The target is hydroxymyristoyl-ACP dehydratase from Alistipes.

Target sequence: MPEQAAAGAAAPVRPQEDPLETNPLETNPLELIPQRPPMVLVDRFEGIDAEGVSTTGYTVEPAGLFVAGGRMSECGIIEHMAQSAAARIGWCCRAEGRPVPVGFIGAVSRLELHDLPRTGAHLRTRLRIVQEIGPLSLAEVRTEADGRPLAEGNLKIYLQS

Starting minibinder sequence: MKELEDMTKEELIEEFRKAGAAASAAIREALKSGKAEEEIAKALERMRKIAEVYYEQFGEYLGSEAWEFERR

The predicted pose of the binder on its target:
């Protein structure tokens, strides 16, 4: 039974313990990001490790908005990376009891793309905030599909308050 | 030009294709030369808005027919 996302566990205030596995797995990604169907390209937030690296997941859906010919497009991959940043920010804000600010991606730089993943592929995206200057955050992002390098790049993220 | 909220399904699909083509061109340019970094972000934001309006107007999710079938 795939609907194990039964609500109710009081997980949101727990400290981060393991970076890649369980602690925030009970958190619904829709509580972390502002996007809604059909533009939801993150289905799992795995936490932030001791080095400050967050991990998000997404399984490529056959009927997904960015899927054609059985493959997710480059636009979908970058949107997934952007939503991974949104999920990290949302999680941090909720952990602090603060509202999530309005944010948007202003630029994507140093982009590398190695493949277009097939439906059913499991994406995992690691993201690190490397600098914060006022409302600007700079993030390094790397995505794998089924354990193989898929894409990487840097995001300029602007947060409004 | 019409507001997105006044468009038909077909018009919204065409606007989504145009924004997707713009995003793809910007990504190609970024991969080649490192330019067009802001254009990627702008095009994706418009695609998000179009998909949102499509659902709000018609109760259906915009699907892949607005994307890859037209690019081949």
């Amino acid at each position: 039974m795939p609907e194990q996302a039964a609500a109710g566990a009081a997980a949101p205030v727990r400290p981060q313990e393991d970076p890649l596995e369980t602690n925030p797995l009970e958190t619904n990604p829709l509580e972390l990001i502002p996007q809604r169907p059909p533009m939801v390209l993150v289905d799992r937030f795995e936490g932030i490790d001791a080095e400050g690296v967050s991990t998000t997941g997404y399984t490529v859906e056959p009927a997904g908005l960015f899927v054609a010919g059985g493959r997710m497009s480059e636009c979908g991959i970058i949107e997934h990376m952007a939503q991974s940043a949104a999920a990290r920010i949302g999680w941090c804000c909720r952990a602090e009891g603060r509202p999530v600010p309005v944010g948007f991606i202003g630029a994507v730089s140093r982009l590398e793309l190695h493949d277009l993943p097939r439906t059913g592929a499991h994406l995992r995206t690691r993201l690190r905030i490397v600098q914060e200057i006022g409302p600007l955050s700079l993030a390094e992002v790397r995505t794998e599909a089924d354990g193989r390098p898929l894409a990487e790049g840097n995001l300029k993220i602007y947060l409004q308050s | 030009m019409k507001e997105l909220e006044d468009m038909t399904k077909e018009e919204l699909i065409e606007e989504f294709r145009k924004a997707g083509a713009a995003a793809s061109a910007a990504i190609r340019e970024a991969l080649k030369s490192g330019k067009a970094e802001e254009e990627i972000a702008k095009a994706l934001e418009r695609m998000r808005k179009i998909a949102e309006v499509y659902y709000e107007q018609f109760g259906e999710y915009l699907g892949s027919e607005a994307w890859e079938f037209e690019r081949r």

All structures and outcomes here are computed predictions, plausible but not confirmed by measurement.

Trial 1 makes the edit Leu31Phe in the starting design, the initial running best. Leu31, in the binder's first helix, rests against target Leu111, Glu112 and Leu113. The variant is predicted to bind much more weakly and is dropped. Phenylalanine meets the same residues, so the contacts do not explain the loss, though a rigid ring may fit here less well than leucine.

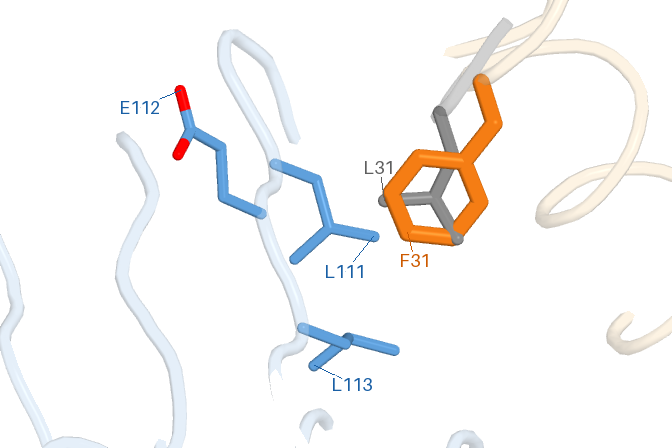
Leu31Phe beside target Leu111, Glu112 and Leu113, with the old side chain gray, the new one orange and the target residues blue. Here and below, any dashes link polar atoms that lie close in one sampled model; the description keeps to bonds found in a majority of the models.

Trial 2 combines Met47Phe + Tyr61Phe + Glu68Tyr. On the target, the methionine touches Phe66, the tyrosine Pro37 and Pro38, and the glutamate Ala68. Predicted binding is about the same, and the running best stands. The binder docks differently: its Phe47 adds target Cys75, its Phe61 moves to target Pro34, Gln35 and Val102, and its Tyr68 lies on target Gly106 and Ala107. New backbone hydrogen bonds to target Arg36 and Val108 may help offset the contacts given up.

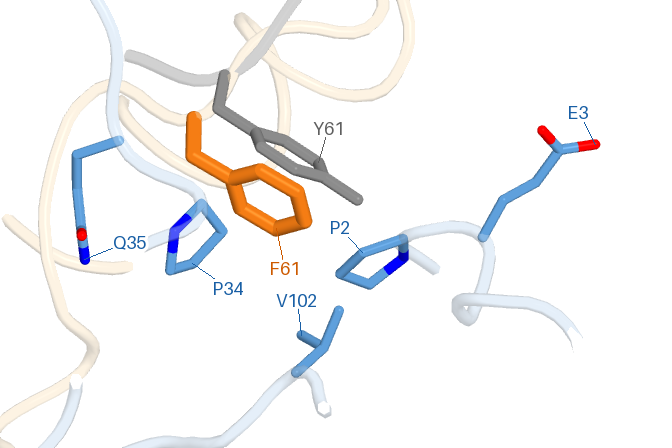
Tyr61Phe near target Pro34, Gln35 and Val102, with the old binder overlaid on the new pose.

Trial 3, Arg71Glu, reverses the charge of a binder loop residue with no lasting target contact. The complex is predicted to be about as stable, and the edit is not kept. Glutamate only grazes target Gly69, probably too peripheral a contact for charge to matter.

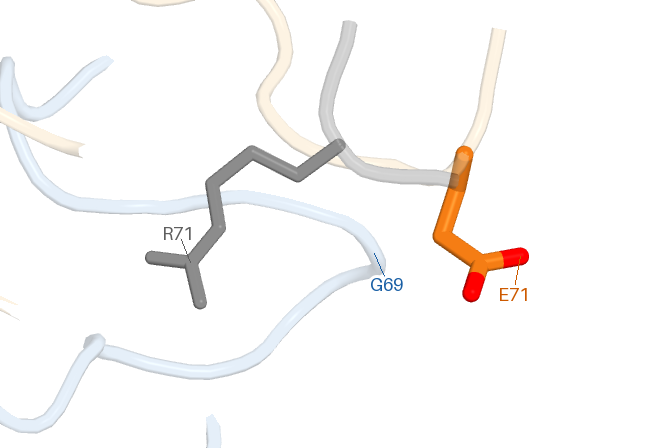
Arg71Glu near target Gly69, with the old binder overlaid on the new pose.

Trial 4 tests Gly63Tyr, at a loop glycine that just brushes target Leu65. Predicted binding hardly moves, so glycine stays. The ring settles on target Ala63, and binder Ser64 gains a hydrogen bond to the backbone of target Gly64. These added contacts apparently bring little net benefit.

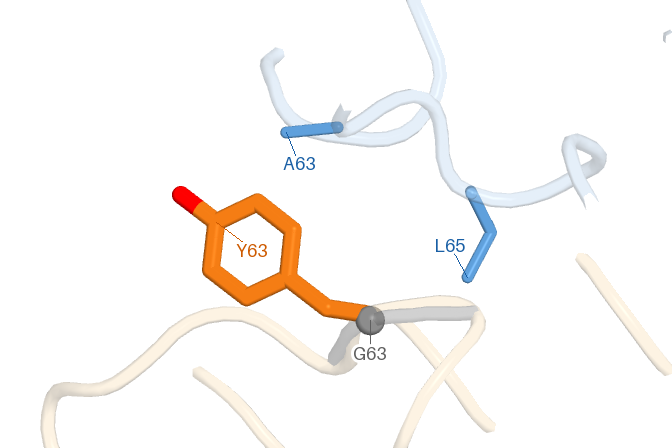
Gly63Tyr with target Ala63 and Leu65.

Trial 5 is Glu37Ile. This loop glutamate lies against target Val108 and Ser109 and forms a backbone-to-backbone hydrogen bond with the valine. The edit is predicted to leave stability about unchanged and is set aside. Isoleucine loses the packing but retains the hydrogen bond, which needs no particular side chain.

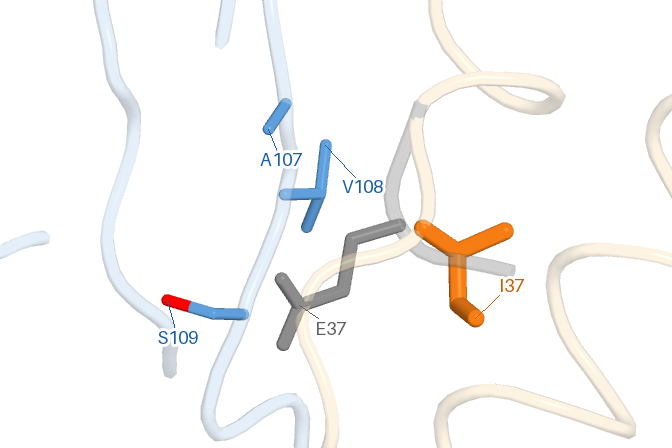
Glu37Ile with target Ala107, Val108 and Ser109.

Trial 6, Glu37Asp, shortens the same side chain beside target Val108 and Ser109. The variant is predicted to bind about as tightly as the running best, which stays. Aspartate only skims target Ala107 and Val108 and lacks the backbone hydrogen bond, suggesting that even this bond is dispensable.

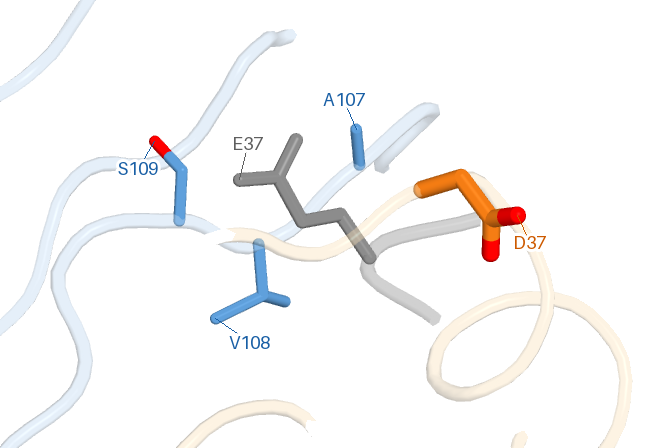
Glu37Asp with target Ala107, Val108 and Ser109.

Trial 7 joins Glu37Met + Met47Ala + Tyr61Phe, replacing the respective partners of target Val108 and Ser109, of Phe66, and of Pro37 and Pro38. The set is predicted to destabilize the complex greatly and is discarded. In a shifted pose, binder Met37 and Ala47 make no lasting contact, Phe61 reaches target Pro34, and the second helix loses its packing on target Ile105, Gly106 and Val108. Removing methionine's bulk from beside target Phe66 may contribute, but no edit is isolated.

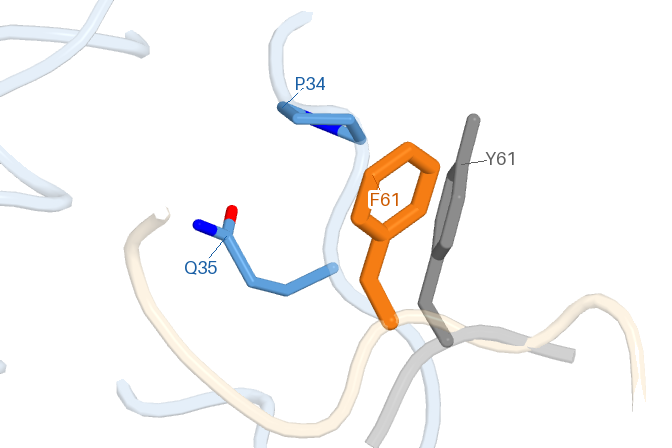
Tyr61Phe near target Pro34 and Gln35, with the old binder overlaid on the new pose.

Trial 8 makes Ala30Leu + Leu31Tyr + Ile40Val. On the target, the alanine lightly touches Leu111, the leucine covers Leu111 through Leu113, and the isoleucine meets Ile78 and Val108. This variant is predicted to bind more weakly and is dropped. Binder Leu30 gains packing on target Val108 and Leu111, but the tyrosine keeps only target Glu112 and the valine only target Val108. The lost hydrophobic contacts may outweigh the gain, and the result fits a poor tolerance for rings at binder position 31.

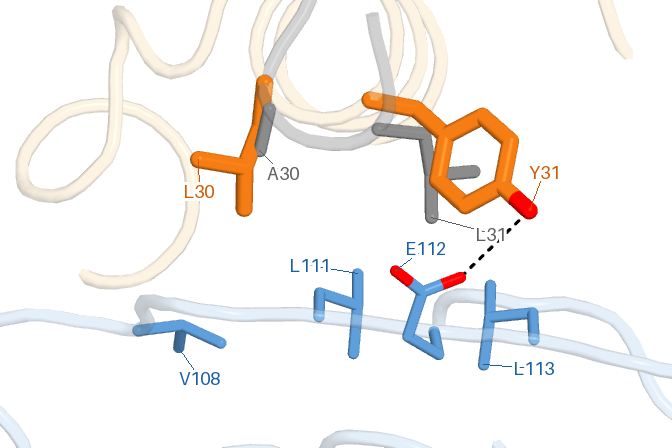
Leu31Tyr and Ala30Leu with target Val108, Leu111, Glu112 and Leu113.

Trial 9 tests Arg48His in the second helix, where arginine leans on target Met39 and forms a salt bridge with target Glu79. No real change in binding is predicted, and arginine stays. Histidine hydrogen-bonds to that glutamate and touches target Gln35 and Met39, while binder Leu44 loses contact with target Ile78. A hydrogen bond seems able to stand in for the salt bridge.

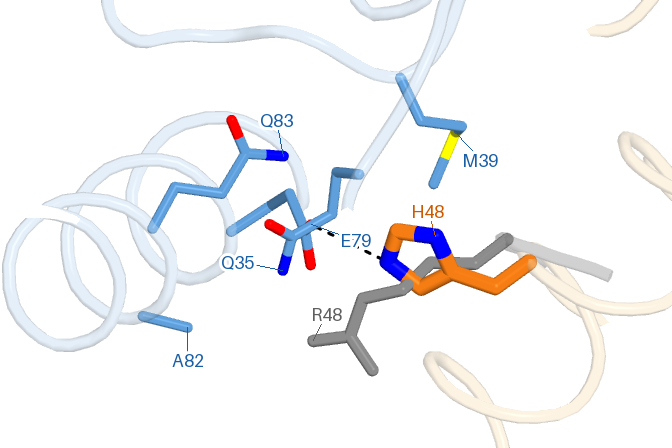
Arg48His with target Gln35, Met39 and Glu79.

Trial 10 combines Glu37Ile + Leu44Gln + Glu68Val, whose original residues touch target Val108 and Ser109, Ile78, and Ala68, respectively. The edits are predicted to destabilize the complex and are not kept. Binder Ile37 retains its backbone hydrogen bond, Val68 has no steady partner, and Gln44 touches target Ile78 while hydrogen-bonding to the backbone of target Cys75. Since Glu37Ile alone is neutral, suspicion falls on the other two, perhaps on placing a polar amide against a hydrophobic side chain.

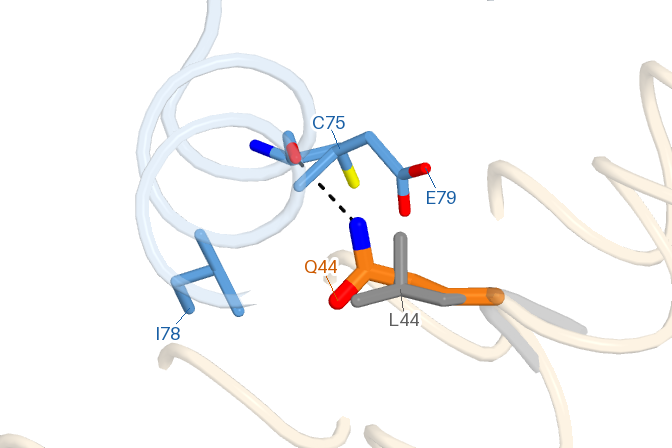
Leu44Gln with target Cys75, Ile78 and Glu79.

Trial 11, Ala23Ser, adds a hydroxyl to a first-helix residue in faint contact with target Cys75. Predicted stability is much the same, leaving the running best in place. Serine touches the cysteine just as lightly, and its hydroxyl appears to find no partner on the target.

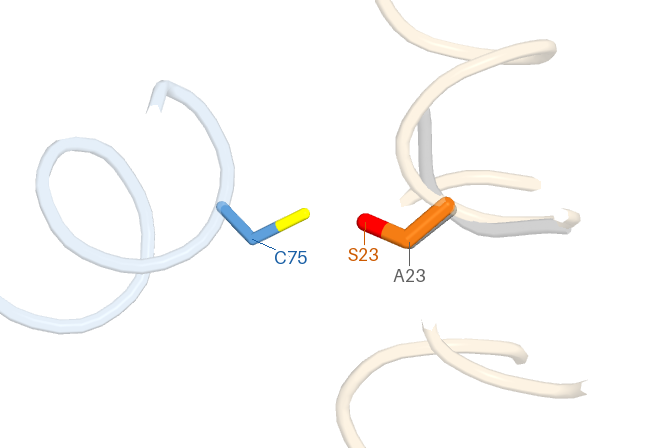
Ala23Ser beside target Cys75.

Trial 12 makes Ala23Lys + Glu38Trp + Leu62Ile. The alanine grazes target Cys75, the glutamate grazes target Gly106 and Ala107, and the leucine sits on target Leu65. The variant is predicted to bind far more weakly and is rejected. It cannot be placed reliably on the target, so its contacts are unknown. Crowding by lysine or tryptophan is one possible cause.

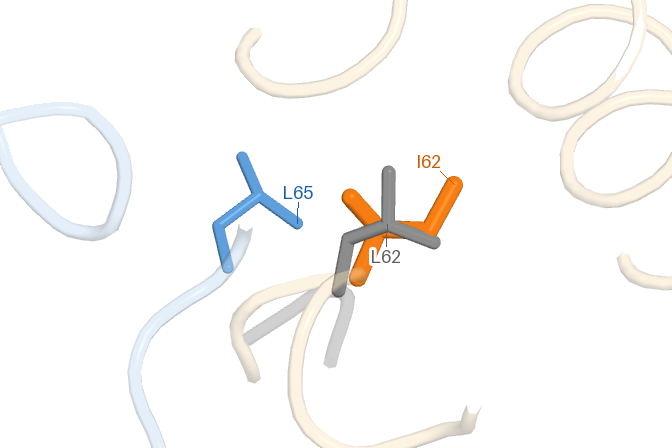
Leu62Ile near target Leu65, with the variant overlaid on the earlier design's pose.

Trial 13, Arg48Met, again replaces the arginine that touches target Met39 and pairs with target Glu79. This edit is predicted to destabilize the complex severely, so arginine remains. Methionine lies against target Met39, Phe66 and Glu79 but offers the carboxylate neither a charge nor a hydrogen bond. Given that histidine is tolerated, the likely requirement is a polar partner for that glutamate.

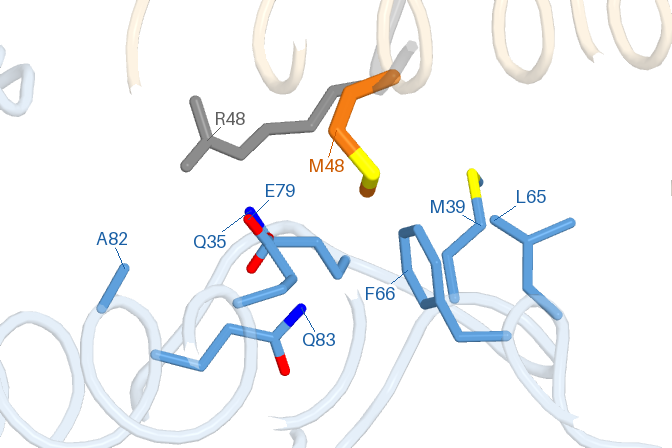
Arg48Met with target Met39, Phe66 and Glu79.

Trial 14 tests Leu44Asn, at the second-helix leucine resting on target Ile78. The design is predicted to bind much more weakly, and the edit is dropped. No dependable pose emerges. Asparagine is close to leucine in shape but polar, which suggests that hydrophobic character matters here.

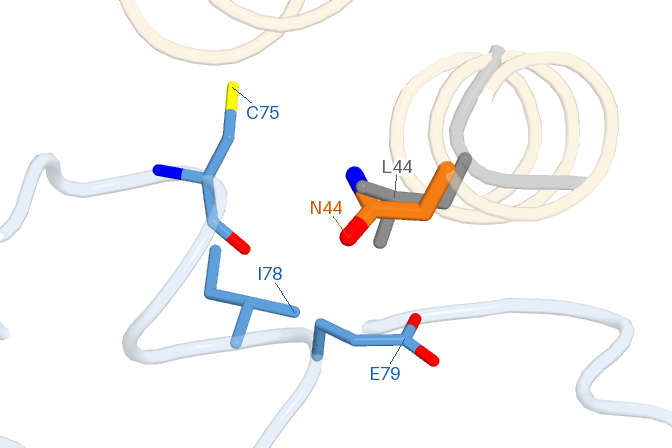
Leu44Asn near target Cys75, Ile78 and Glu79, with the variant overlaid on the earlier design's pose.

Trial 15 joins Ala23Ile + Leu44Val + Glu68Met. Beforehand, the alanine skims target Cys75, the leucine meets target Ile78 and the glutamate target Ala68. Together the edits are predicted to destabilize the complex, and none is kept. The binder adopts another pose, with its Ile23 on target Cys75, its Met68 bonded backbone to backbone with target Gly106 and Val108, and its Val44 out of steady contact. Valine may be too short to replace leucine, though the other edits cloud this reading.

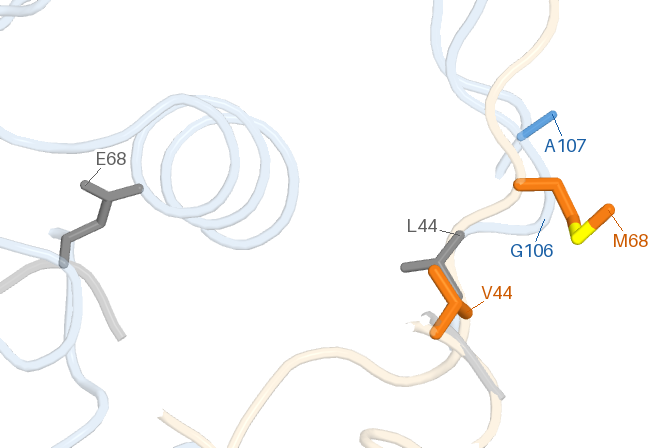
Glu68Met and Leu44Val with target Gly106 and Ala107, the old binder overlaid on the new pose.

Trial 16, Leu44Ala, trims the side chain facing target Ile78 to a methyl group. The result is predicted to bind far more weakly, and leucine stays. Its placement is too uncertain to assign contacts. Because alanine is also nonpolar, this position probably needs reach as well as hydrophobicity.

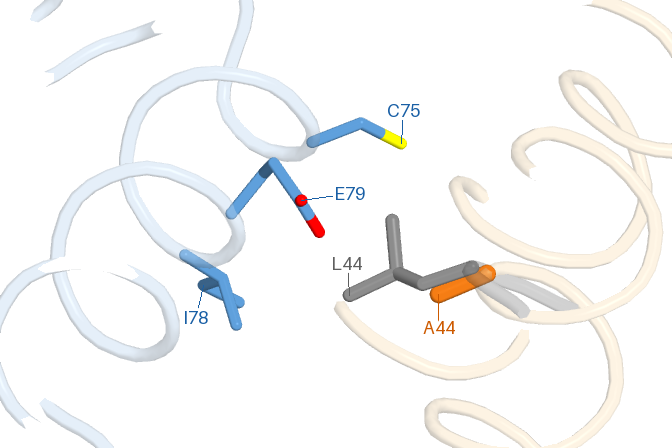
Leu44Ala near target Cys75, Ile78 and Glu79, with the variant overlaid on the earlier design's pose.

Trial 17 is Ala41Trp, early in the second helix, where alanine touches target Ile105 and Gly106. Binding is predicted to be about equal, and the edit is not adopted. Tryptophan keeps both contacts and extends to target Ile78, Val108 and Leu155. Meanwhile, target Val108 loses its packing with binder Ile40, and its backbone hydrogen bond passes from binder Glu37 to Ala36. There seems to be room for the ring, but the rearrangement may cancel its benefit.

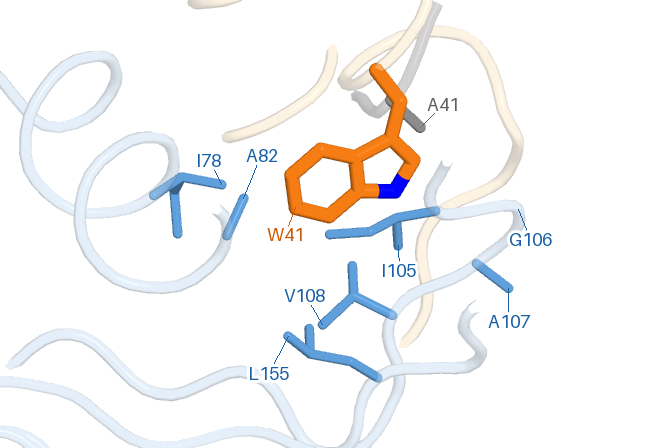
Ala41Trp with target Ile78, Ile105, Gly106, Val108 and Leu155.

Trial 18, Ala41Pro, changes the same alanine beside target Ile105 and Gly106. The variant is predicted to bind more tightly and becomes the running best. Proline holds those contacts and adds target Ala107, while binder Leu44 picks up target Cys75. Its compact ring may fit the target strand without the rearrangement that tryptophan brings, and proline is usually easier to accommodate near the start of a helix than in the middle.

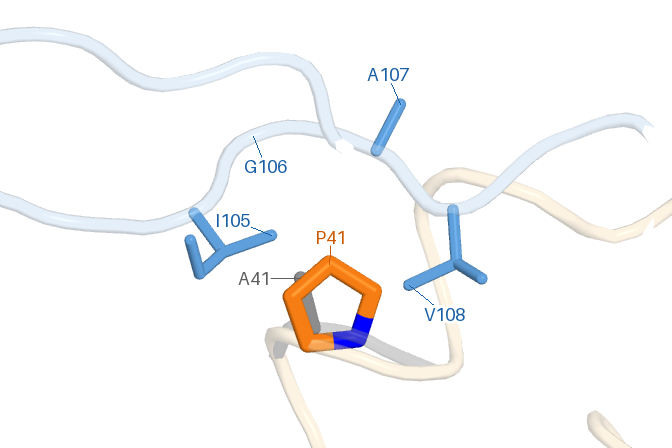
Ala41Pro with target Ile105, Gly106, Ala107 and Val108.

Trial 19 adds Ala30Asn + Ser64Lys + Trp67Gly to the design carrying Pro41. On the target, the alanine brushes Leu111, the serine skims Ala63, Gly64, Leu65 and Val67, and the tryptophan lies on Phe66 and Cys75. The set is predicted to stabilize the complex and is carried forward. Binder Asn30 hydrogen-bonds to the target backbone at Val108, and binder Lys64 does so at target Pro62 and Val67. Glycine only grazes target Leu65, but binder Phe69 now meets target Cys75, and binder Phe16 and Ala51 reach target Met39. The new hydrogen bonds and a more flexible loop may both help, although no single edit can be credited.

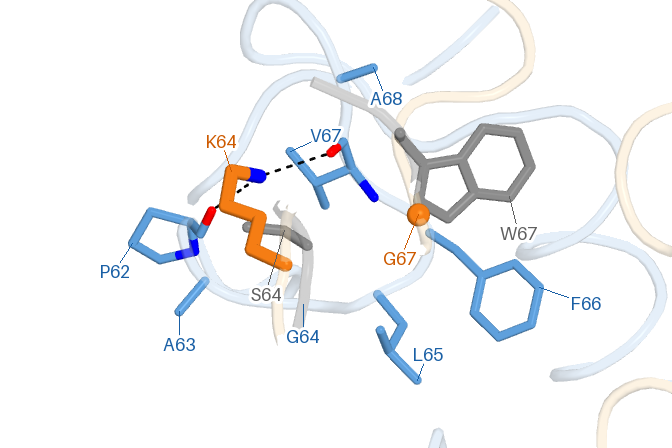
Ser64Lys and Trp67Gly beside the target loop from Pro62 to Ala68.

The best design overall carries Ala30Asn + Ala41Pro + Ser64Lys + Trp67Gly. It is predicted to bind much more tightly than the start, with a confidently modelled interface.

Final sequence: MKELEDMTKEELIEEFRKAGAAASAAIRENLKSGKAEEEIPKALERMRKIAEVYYEQFGEYLGKEAGEFERR

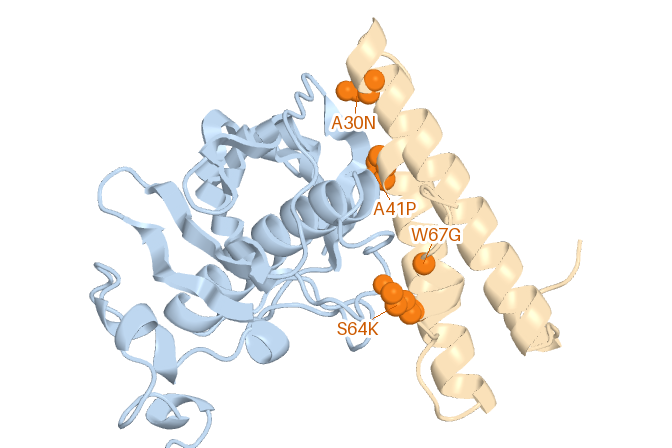
The whole final complex, with the target pale blue, the binder pale orange and the side chains that differ from the start as orange spheres.

Against this target, the predictions favor aliphatic packing supported by well-placed polar groups. The clearest preferences in the binder are leucine at 44 against target Ile78, leucine at 31 against target Leu111 through Leu113, and arginine or histidine at 48 to partner target Glu79. Proline at 41 suits the target strand from Ile105 to Ala107. Asparagine at 30 and lysine at 64, both bonding to the target backbone, are favored as a set with glycine at 67. Binder Phe16, Ile27, Met47 and Leu62 supply further hydrophobic contact, though none is tested alone.

The predictions argue against an aromatic ring at binder position 31, a small or polar residue at 44, and a nonpolar one at 48. The single edits tried at 23, 37, 63 and 71 make little difference, and tryptophan at 41 shows that touching more of the target need not tighten predicted binding.